The target is the glutathione S-transferase N-terminal domain from Pseudomonadota.

Target sequence: MRLIGMLDSPYVRRVAISLKAMGIPFTHEPVSVFRHYDIFAAINPVVKAPTLVAADGTVLMDSTLILDHVERLVPQESRLTPADLHEHARAQRIVGLALVACEKAVQIVYELNLRPVEKQHQPWIDRNRPLRAVALFCRGRR

Starting minibinder sequence: HITEKEVLGGKIAALSFQRPIQKITGKETIVELEVNEEEVVLIVRTTDKEGDTKELLIRIPINPN

Modelled complex:
């Protein structure tokens, strides 16, 4: 089983950590989608990290789809997700919230570095509105 | 109501996203993502060369009601 991609990607790290937590042996190949494009494309023509090459040669991509597959290789007690249908649904929701927050963080880092001196007007934090997140606070110094 | 098994996948995703200090356009940026039984918390903090800090905070409750 071969994990392809740079550990600079949080999604490559997610697969690596998850495989270790489940006790699944793998090799990690640090192939960059940018610096090693042709090498990566020879493995997976769509050039997406993470890529997982299964033991039978099947090329998998998308960290959530990869993890859904590899959990089936281990007994239930070693899996990261609950067996119960309702617990599993809540667990999947929490993973979804974490992954959306990851996507928002990329956008926030971009915004903060393009507007270093600009403060946004009175943003609000929705602590009790689970379907909305407001990411527009800039806190001053100290 | 939310169990440790129910948050485990989200905690791994959050841990995977946490990064050491990064230098972007001469600024040091920290991204902290945390998942617990109550909420998902994202903090993005940027410190410039003068030591001036900007911080954004997002809190997402896990229990919607």
């Amino acid at each position: 089983m071969r994990l392809i991609g740079m550990l600079d990607s949080p999604y490559v790290r997610r697969v690596a950590i998850s495989l270790k937590a489940m006790g699944i042996p793998f090799t990690h190949e640090p192939v960059s989608v940018f610096r090693h494009y042709d090498i990566f494309a020879a493995i997976n023509p769509v050039v997406k990290a993470p890529t997982l090459v299964a033991a039978d040669g099947t090329v998998l991509m998308d960290s959530t789809l990869i993890l859904d597959h590899v959990e089936r290789l281990v007994p239930q007690e070693s899996r990261l997700t609950p067996a119960d249908l309702h617990e599993h649904a809540r667990a999947q929701r929490i993973v979804g919230l974490a992954l959306v927050a990851c996507e928002k963080a990329v956008q926030i880092v971009y915004e903060l570095n393009l507007r270093p001196v600009e403060k946004q007007h009175q943003p609000w934090i929705d602590r009790n509105r689970p379907l909305r997140a407001v990411a527009l606070f800039c806190r001053g110094r100290r | 109501h939310i169990t440790e098994k129910e948050v485990l996948g989200g905690k791994i995703a959050a841990l995977s996203f946490q990064r050491p200090i990064q230098k972007i356009t001469g600024k040091e940026t920290i991204v902290e993502l945390e998942v617990n039984e109550e909420e998902v918390v994202l903090i993005v903090r940027t410190t410039d060369k003068e030591g001036d800090t900007k911080e954004l905070l997002i809190r997402i409750p896990i229990n919607p009601n």

The structures and binding outcomes below are all computed predictions, with no measurements behind them.

Round 1 tries T53S. Where this mutation is made, the binder's predicted affinity is preserved. Binder position 53 lies in the third strand, and neither threonine nor serine makes a lasting contact with the target, so the lost methyl group probably has no part in the interface. The starting sequence remains the working design.

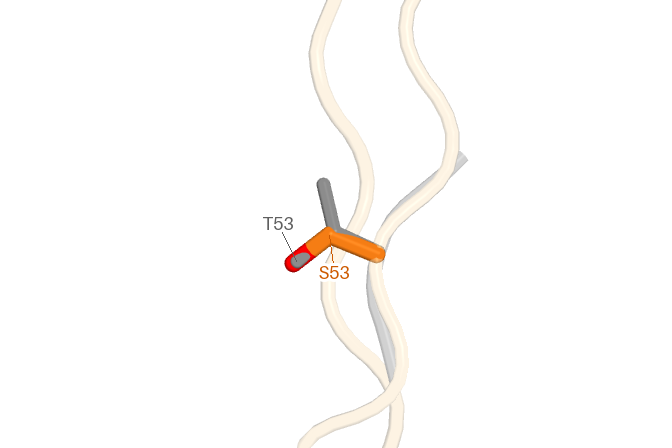
T53S, with the old binder overlaid on the new pose, the old side chain gray and the new orange; target residues, blue in close-ups, are too distant to appear here. The close-ups each come from a single predicted structure, whose polar contacts are dashed; the discussion ignores those that don't recur across predictions.

In round 2, the L15I substitution is predicted to be neutral for affinity. Leu15, in the binder's helix, rests against target Ile17, which isoleucine only grazes. Moving the branch point loosens a hydrophobic contact that apparently contributes little. Leu15 stays.

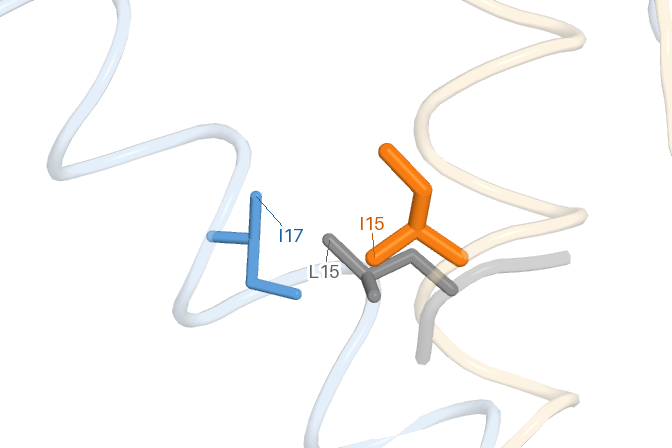
L15I beside target Ile17.

Given L42R in round 3, the variant is expected to far surpass the working design in binding. Leu42, in the binder's second strand, contacts target Ala105, whereas arginine lies against target Ala101 and Cys102, and the binder shifts its pose. Binder Ala13, Pro20 and Ile21 now meet target Leu99, Pro10 and Val106, respectively, while binder Ile24, Leu33 and Val44 lose their packing against target Asn113, Ala101 and Ile108. The arginine forms no salt bridge, so the gain may owe more to the reseated helix than to charge. L42R is carried forward.

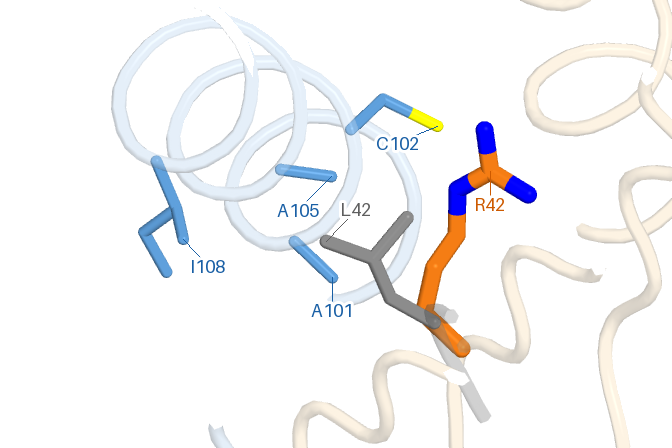
L42R with target Ala101, Cys102, Ala105 and Ile108.

Introducing H1F in round 4 is predicted to lower binding sharply. His1, at the binder's amino terminus, only brushes target Arg90. With phenylalanine there, the binder cannot be placed reliably on the target. So faint an original contact does not explain so large a loss. His1 is retained.

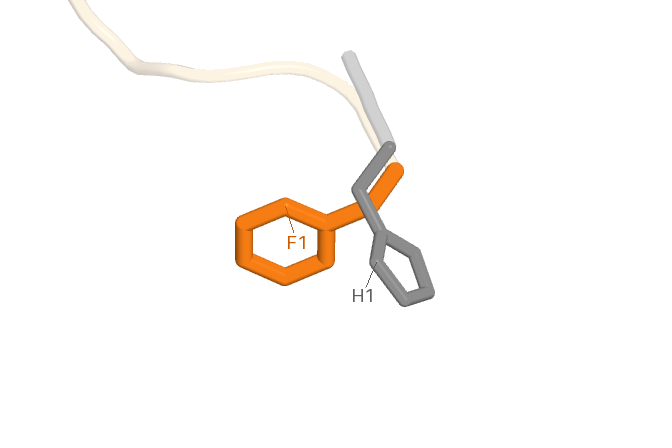
H1F, with no target residue near enough to be shown.

In round 5, modelled binding by the P20K variant surpasses that of the working design. Pro20, in the binder's helix, touches target Pro10. Lysine keeps that contact and also reaches target Val106, while binder Thr25 gains target Val109. Lysine's long hydrocarbon stem can cover nonpolar surface, and replacing proline restores a backbone amide hydrogen that may steady the helix. P20K joins the working design.

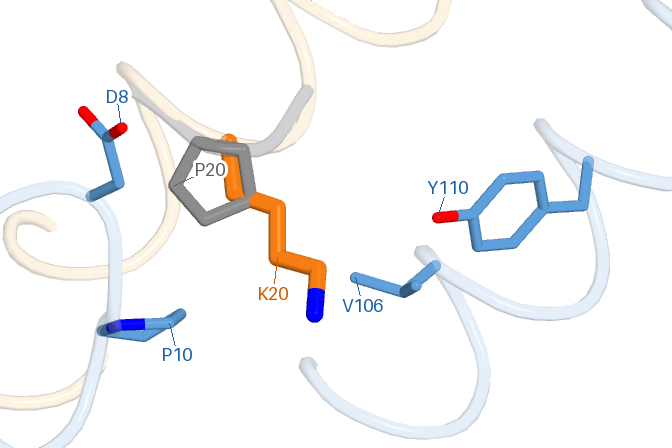
P20K among target Asp8, Pro10, Val106 and Tyr110.

Introduced together in round 6, K20F and I60K compromise the predicted affinity. In the binder's helix, Phe20 meets target Pro10 and Val106 as lysine does. In its third strand, Ile60 contacts target Leu97, Ala101 and Leu131, of which Lys60 keeps only Leu97. Binder Ile21 also loses target Val109. A charge on this hydrophobic patch is a plausible cause, although neither mutation is tested alone. Both are discarded.

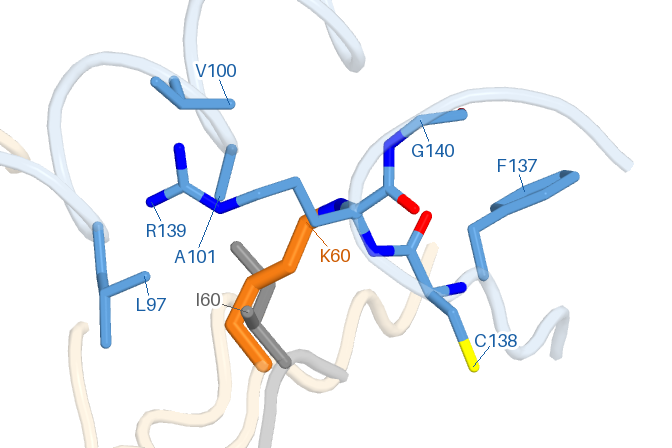
I60K with nearby target residues, including Leu97, Val100 and Ala101.

Where G10A and R42L are made, in round 7, the computed affinity climbs. Gly10 in the binder's helix scarcely reaches the target, but alanine's methyl group settles against target Ile94 and Val95. The restored binder Leu42 keeps arginine's partners, target Ala101 and Cys102, and binder Ile60 adds target Val100, though a few helix contacts loosen. Alanine favors helices and leucine suits a nonpolar surface, so either could contribute. Both are carried forward.

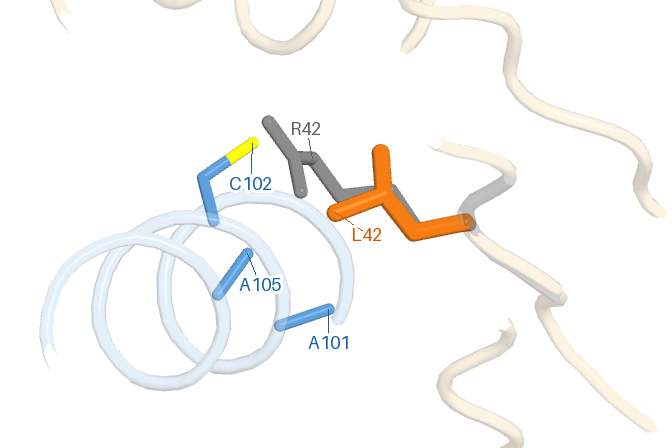
R42L facing target Ala101, Cys102 and Ala105.

The I24V and E37D substitutions of round 8 are together neutral for predicted affinity. In the binder's helix, Val24 keeps isoleucine's contacts with target Val109 and Tyr110 and its backbone hydrogen bond to target Asn113, so the smaller side chain seems sufficient. In a binder loop, Asp37 gives up only glutamate's marginal contact with target Arg90. Neither mutation is kept.

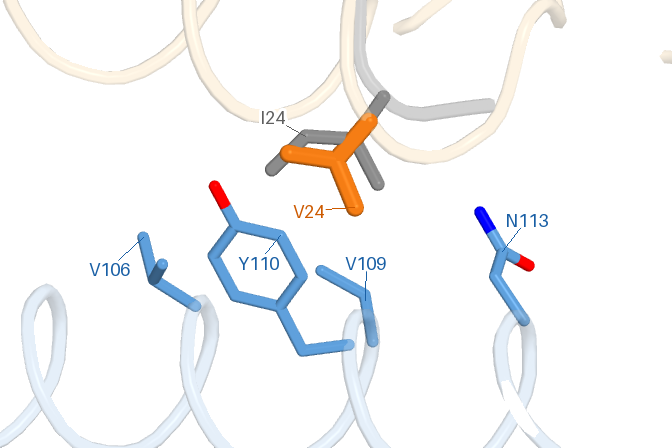
I24V with target Val106, Val109, Tyr110 and Asn113.

Given S16G in round 9, the variant is expected to bind about as well as the working design. Ser16, in the binder's helix, sits against target Pro10, Arg13 and Arg14 and hydrogen bonds to the backbone of Arg14. Glycine loses the bond and most of the packing. New contacts from binder Ala13, Leu15 and Phe17 to target Arg14, Ile17 and Glu103, respectively, may compensate. Ser16 stays.

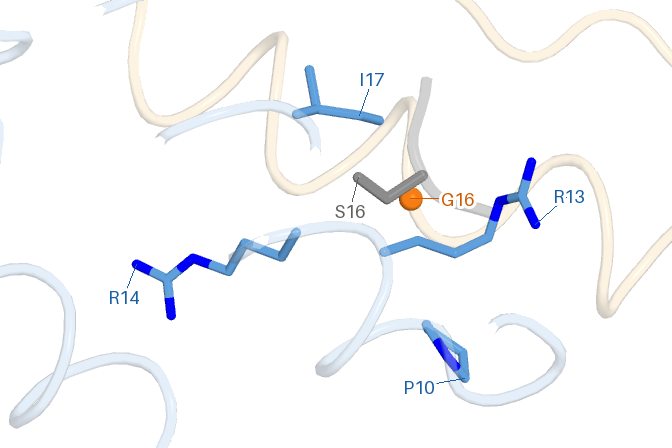
S16G near target Pro10, Arg13, Arg14 and Ile17.

Introducing P64H in round 10 is predicted to leave binding intact. In the binder's carboxy-terminal loop, proline and histidine alike only skim target Arg93. Binder Ile60 and Pro61 lose touch with target Leu131 and Pro130, which suggests that those contacts are dispensable. The working design is unchanged.

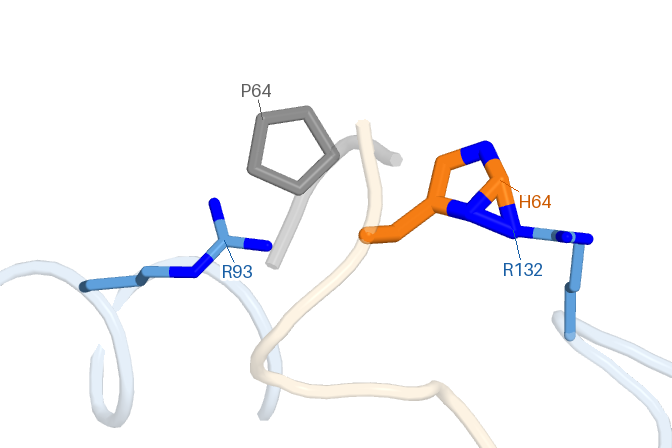
P64H with target Arg93 and Arg132.

In round 11, computed binding by the K54D variant resembles that of the working design. Lys54, in the binder's third strand, lies just within reach of target Leu136 and Cys138, and aspartate holds no stable contact. Hydrogen bonds appear from binder Lys20 to target Tyr110 and between the backbones of binder Arg59 and target Val134, without net benefit. The site is probably too peripheral for charge reversal to matter, and Lys54 remains.

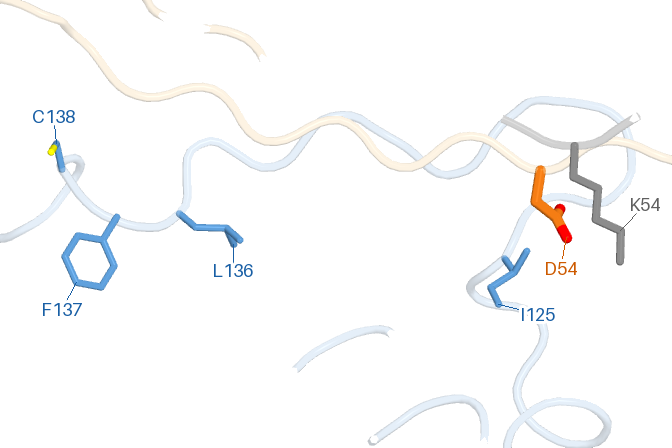
K54D with target Ile125, Leu136, Phe137 and Cys138.

Introduced into the binder in round 12, A10G and L57R conserve its predicted affinity. Glycine gives up the helix's snug contact with target Ile94 and Val95, while binder Phe17 and Ile21 gain target Glu103 and Val106. In the third strand, Arg57 keeps leucine's hydrogen bond to target Val134, which uses only backbone atoms. Unless the two mutations offset each other, alanine alone is unlikely to explain the gain in round 7. Neither is adopted.

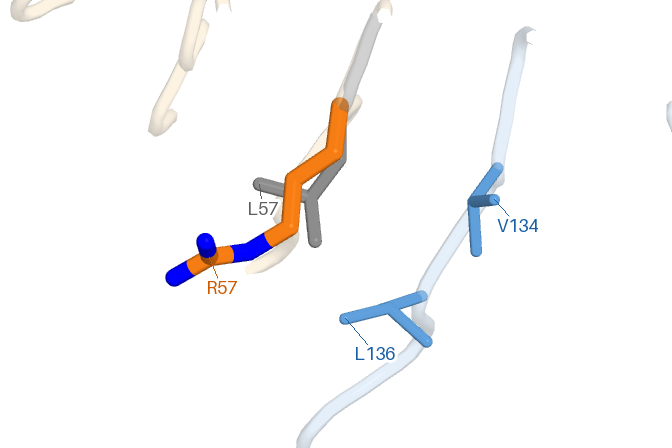
L57R alongside target Val134 and Leu136.

Where L56F is made, in round 13, modelled affinity holds steady. Leu56, in the binder's third strand, lies against target Ala105 and Ile108, and phenylalanine extends that contact to target Val109. There appears to be room for an aromatic ring but little reward for it. Leu56 is retained.

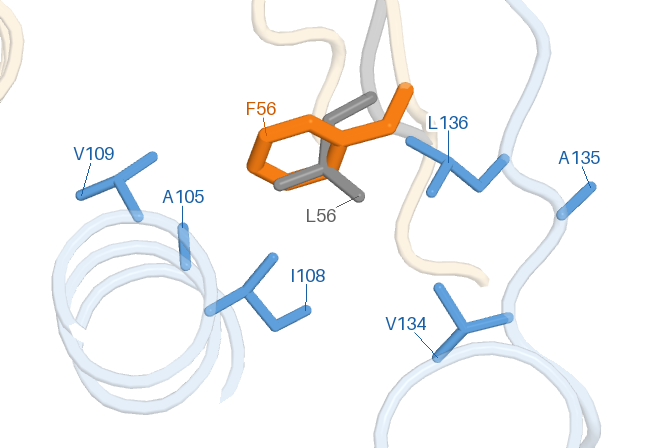
L56F with target residues including Ala105, Ile108 and Val109.

In round 14, the F17E and I58Q substitutions reduce predicted affinity for the target. Phe17, in the binder's helix, nestles among target Pro10, Tyr11, Cys102 and Val106; glutamate loses Tyr11 and brings a charge into largely nonpolar surroundings. Ile58, in the binder's third strand, fits against target Ala101, Lys104, Ala105 and Ala133, whereas glutamine makes only glancing contacts. Polar groups are costly to remove from water, so either mutation could be responsible. Both are rejected.

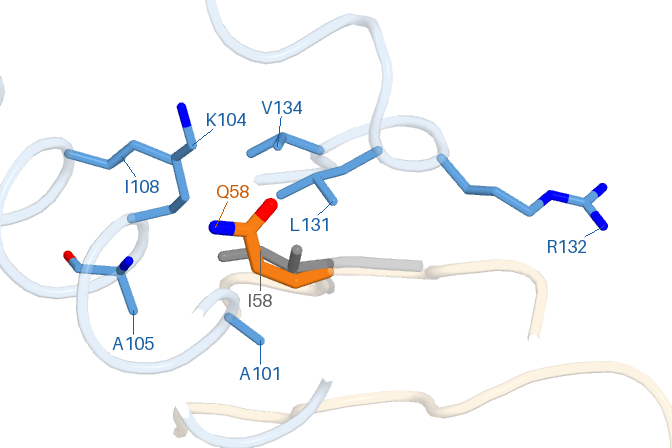
I58Q with target residues including Ala101, Lys104, Ala105 and Ile108.

Given K54R in round 15, the variant is expected to match the working design in binding. Arginine preserves the positive charge in the binder's third strand but loses lysine's faint contacts with target Leu136 and Cys138. Together with K54D, this suggests that the target is indifferent to the sign of the charge here. Lys54 stays.

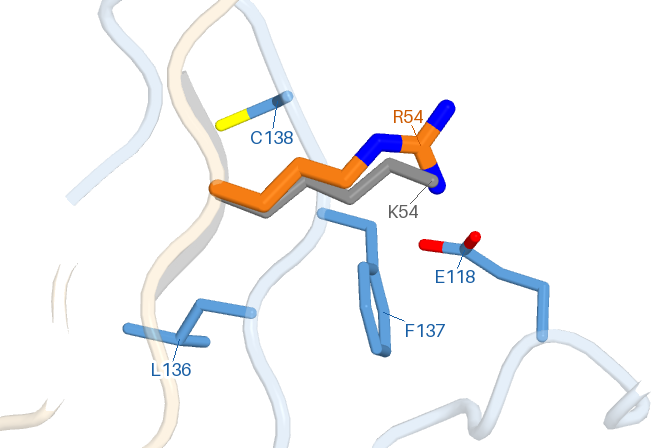
K54R with target Glu118, Leu136, Phe137 and Cys138.

Introducing L33V in round 16 leaves predicted binding much as it is. Leu33, in the binder's first strand, reaches target Ala98, and the shorter valine does not. Among other small rearrangements, binder Lys5, Glu6 and Leu15 pick up target Leu80, Ala91 and Ile17, perhaps balancing the loss. The mutation is set aside.

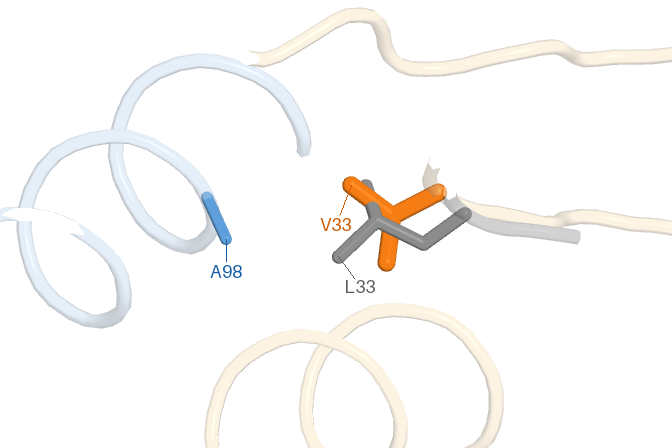
L33V opposite target Ala98.

In round 17, modelled binding by the L57I variant is similar to that of the working design. Leu57, in the binder's third strand, shares a backbone hydrogen bond with target Val134, while isoleucine makes only light contact there. The pairing between the strands seems able to spare this bond. Leu57 is kept.

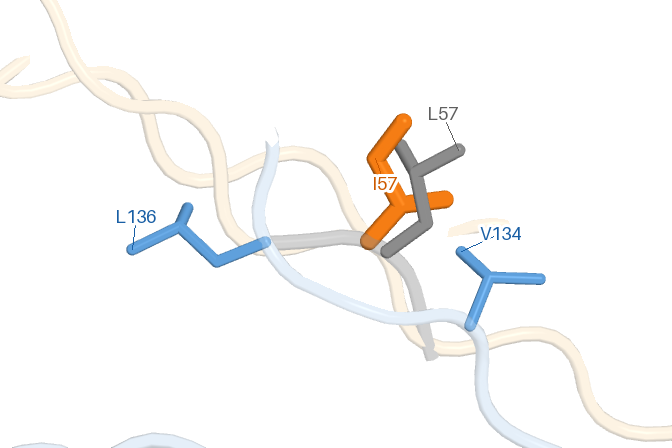
L57I beside target Val134 and Leu136.

Introduced into the binder in round 18, I58V gives a predicted affinity that is conserved. In the third strand, valine retains isoleucine's contacts with target Ala101, Lys104 and Ala105 and loses target Ala133. A smaller hydrophobic side chain thus maintains packing that is loosened in the glutamine variant of round 14. The working design keeps Ile58.

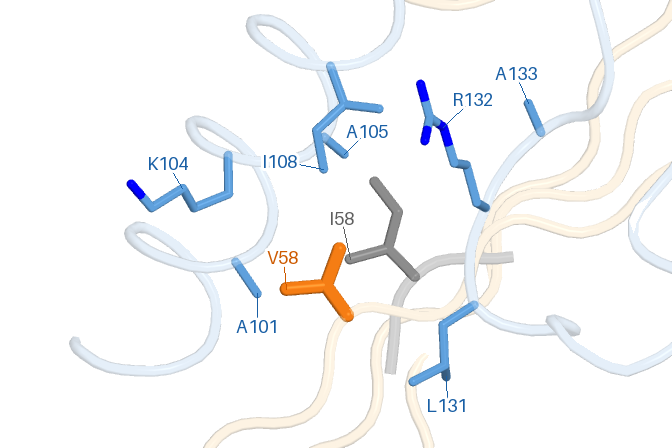
I58V with target residues including Ala101, Lys104, Ala105 and Ala133.

The best design overall is that of round 7, which has a confidently modelled interface and is predicted to bind far better than the start. It carries only G10A and P20K, since position 42 has returned to leucine.

Final sequence: HITEKEVLGAKIAALSFQRKIQKITGKETIVELEVNEEEVVLIVRTTDKEGDTKELLIRIPINPN

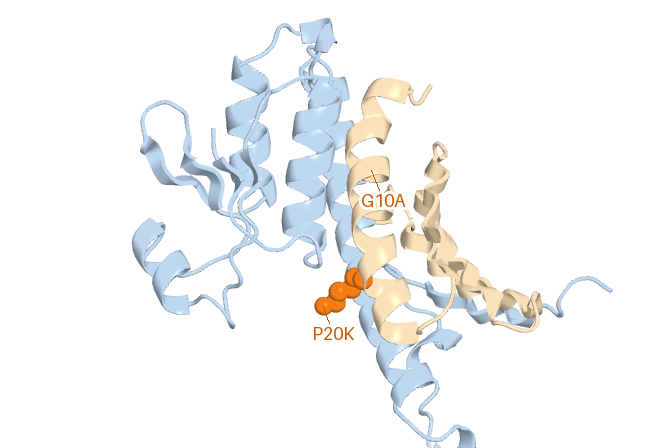
The final complex, with the target pale blue, the binder pale orange and the side chains that differ from the start as orange spheres.

The predictions favor a binder that covers the target's nonpolar helical face, from Ile94 to Val109, with both a helix and a sheet. On the binder's helix, they favor an aromatic Phe17 near target Pro10 and Tyr11, lysine over proline at position 20, and isoleucine or valine at 24. Position 10 accommodates a small residue, with alanine packing more closely than glycine. On the binder's sheet, the best design uses hydrophobic side chains at 42, 56, 58 and 60, and phenylalanine at 56 or valine at 58 serves about equally well.

Around this core, the backbones of binder Glu55, Leu57 and Arg59 pair with target Leu136, Val134 and Arg132. Binder Glu6 and Lys23 form salt bridges with target Arg90 and Asp8, although their value is untested. The mutations tried at binder positions 37, 53, 54 and 64 make little difference. The predictions argue against polar or charged replacements at binder positions 17, 58 and 60, on the evidence of paired mutations only, and against phenylalanine at position 1, for reasons the contacts do not reveal.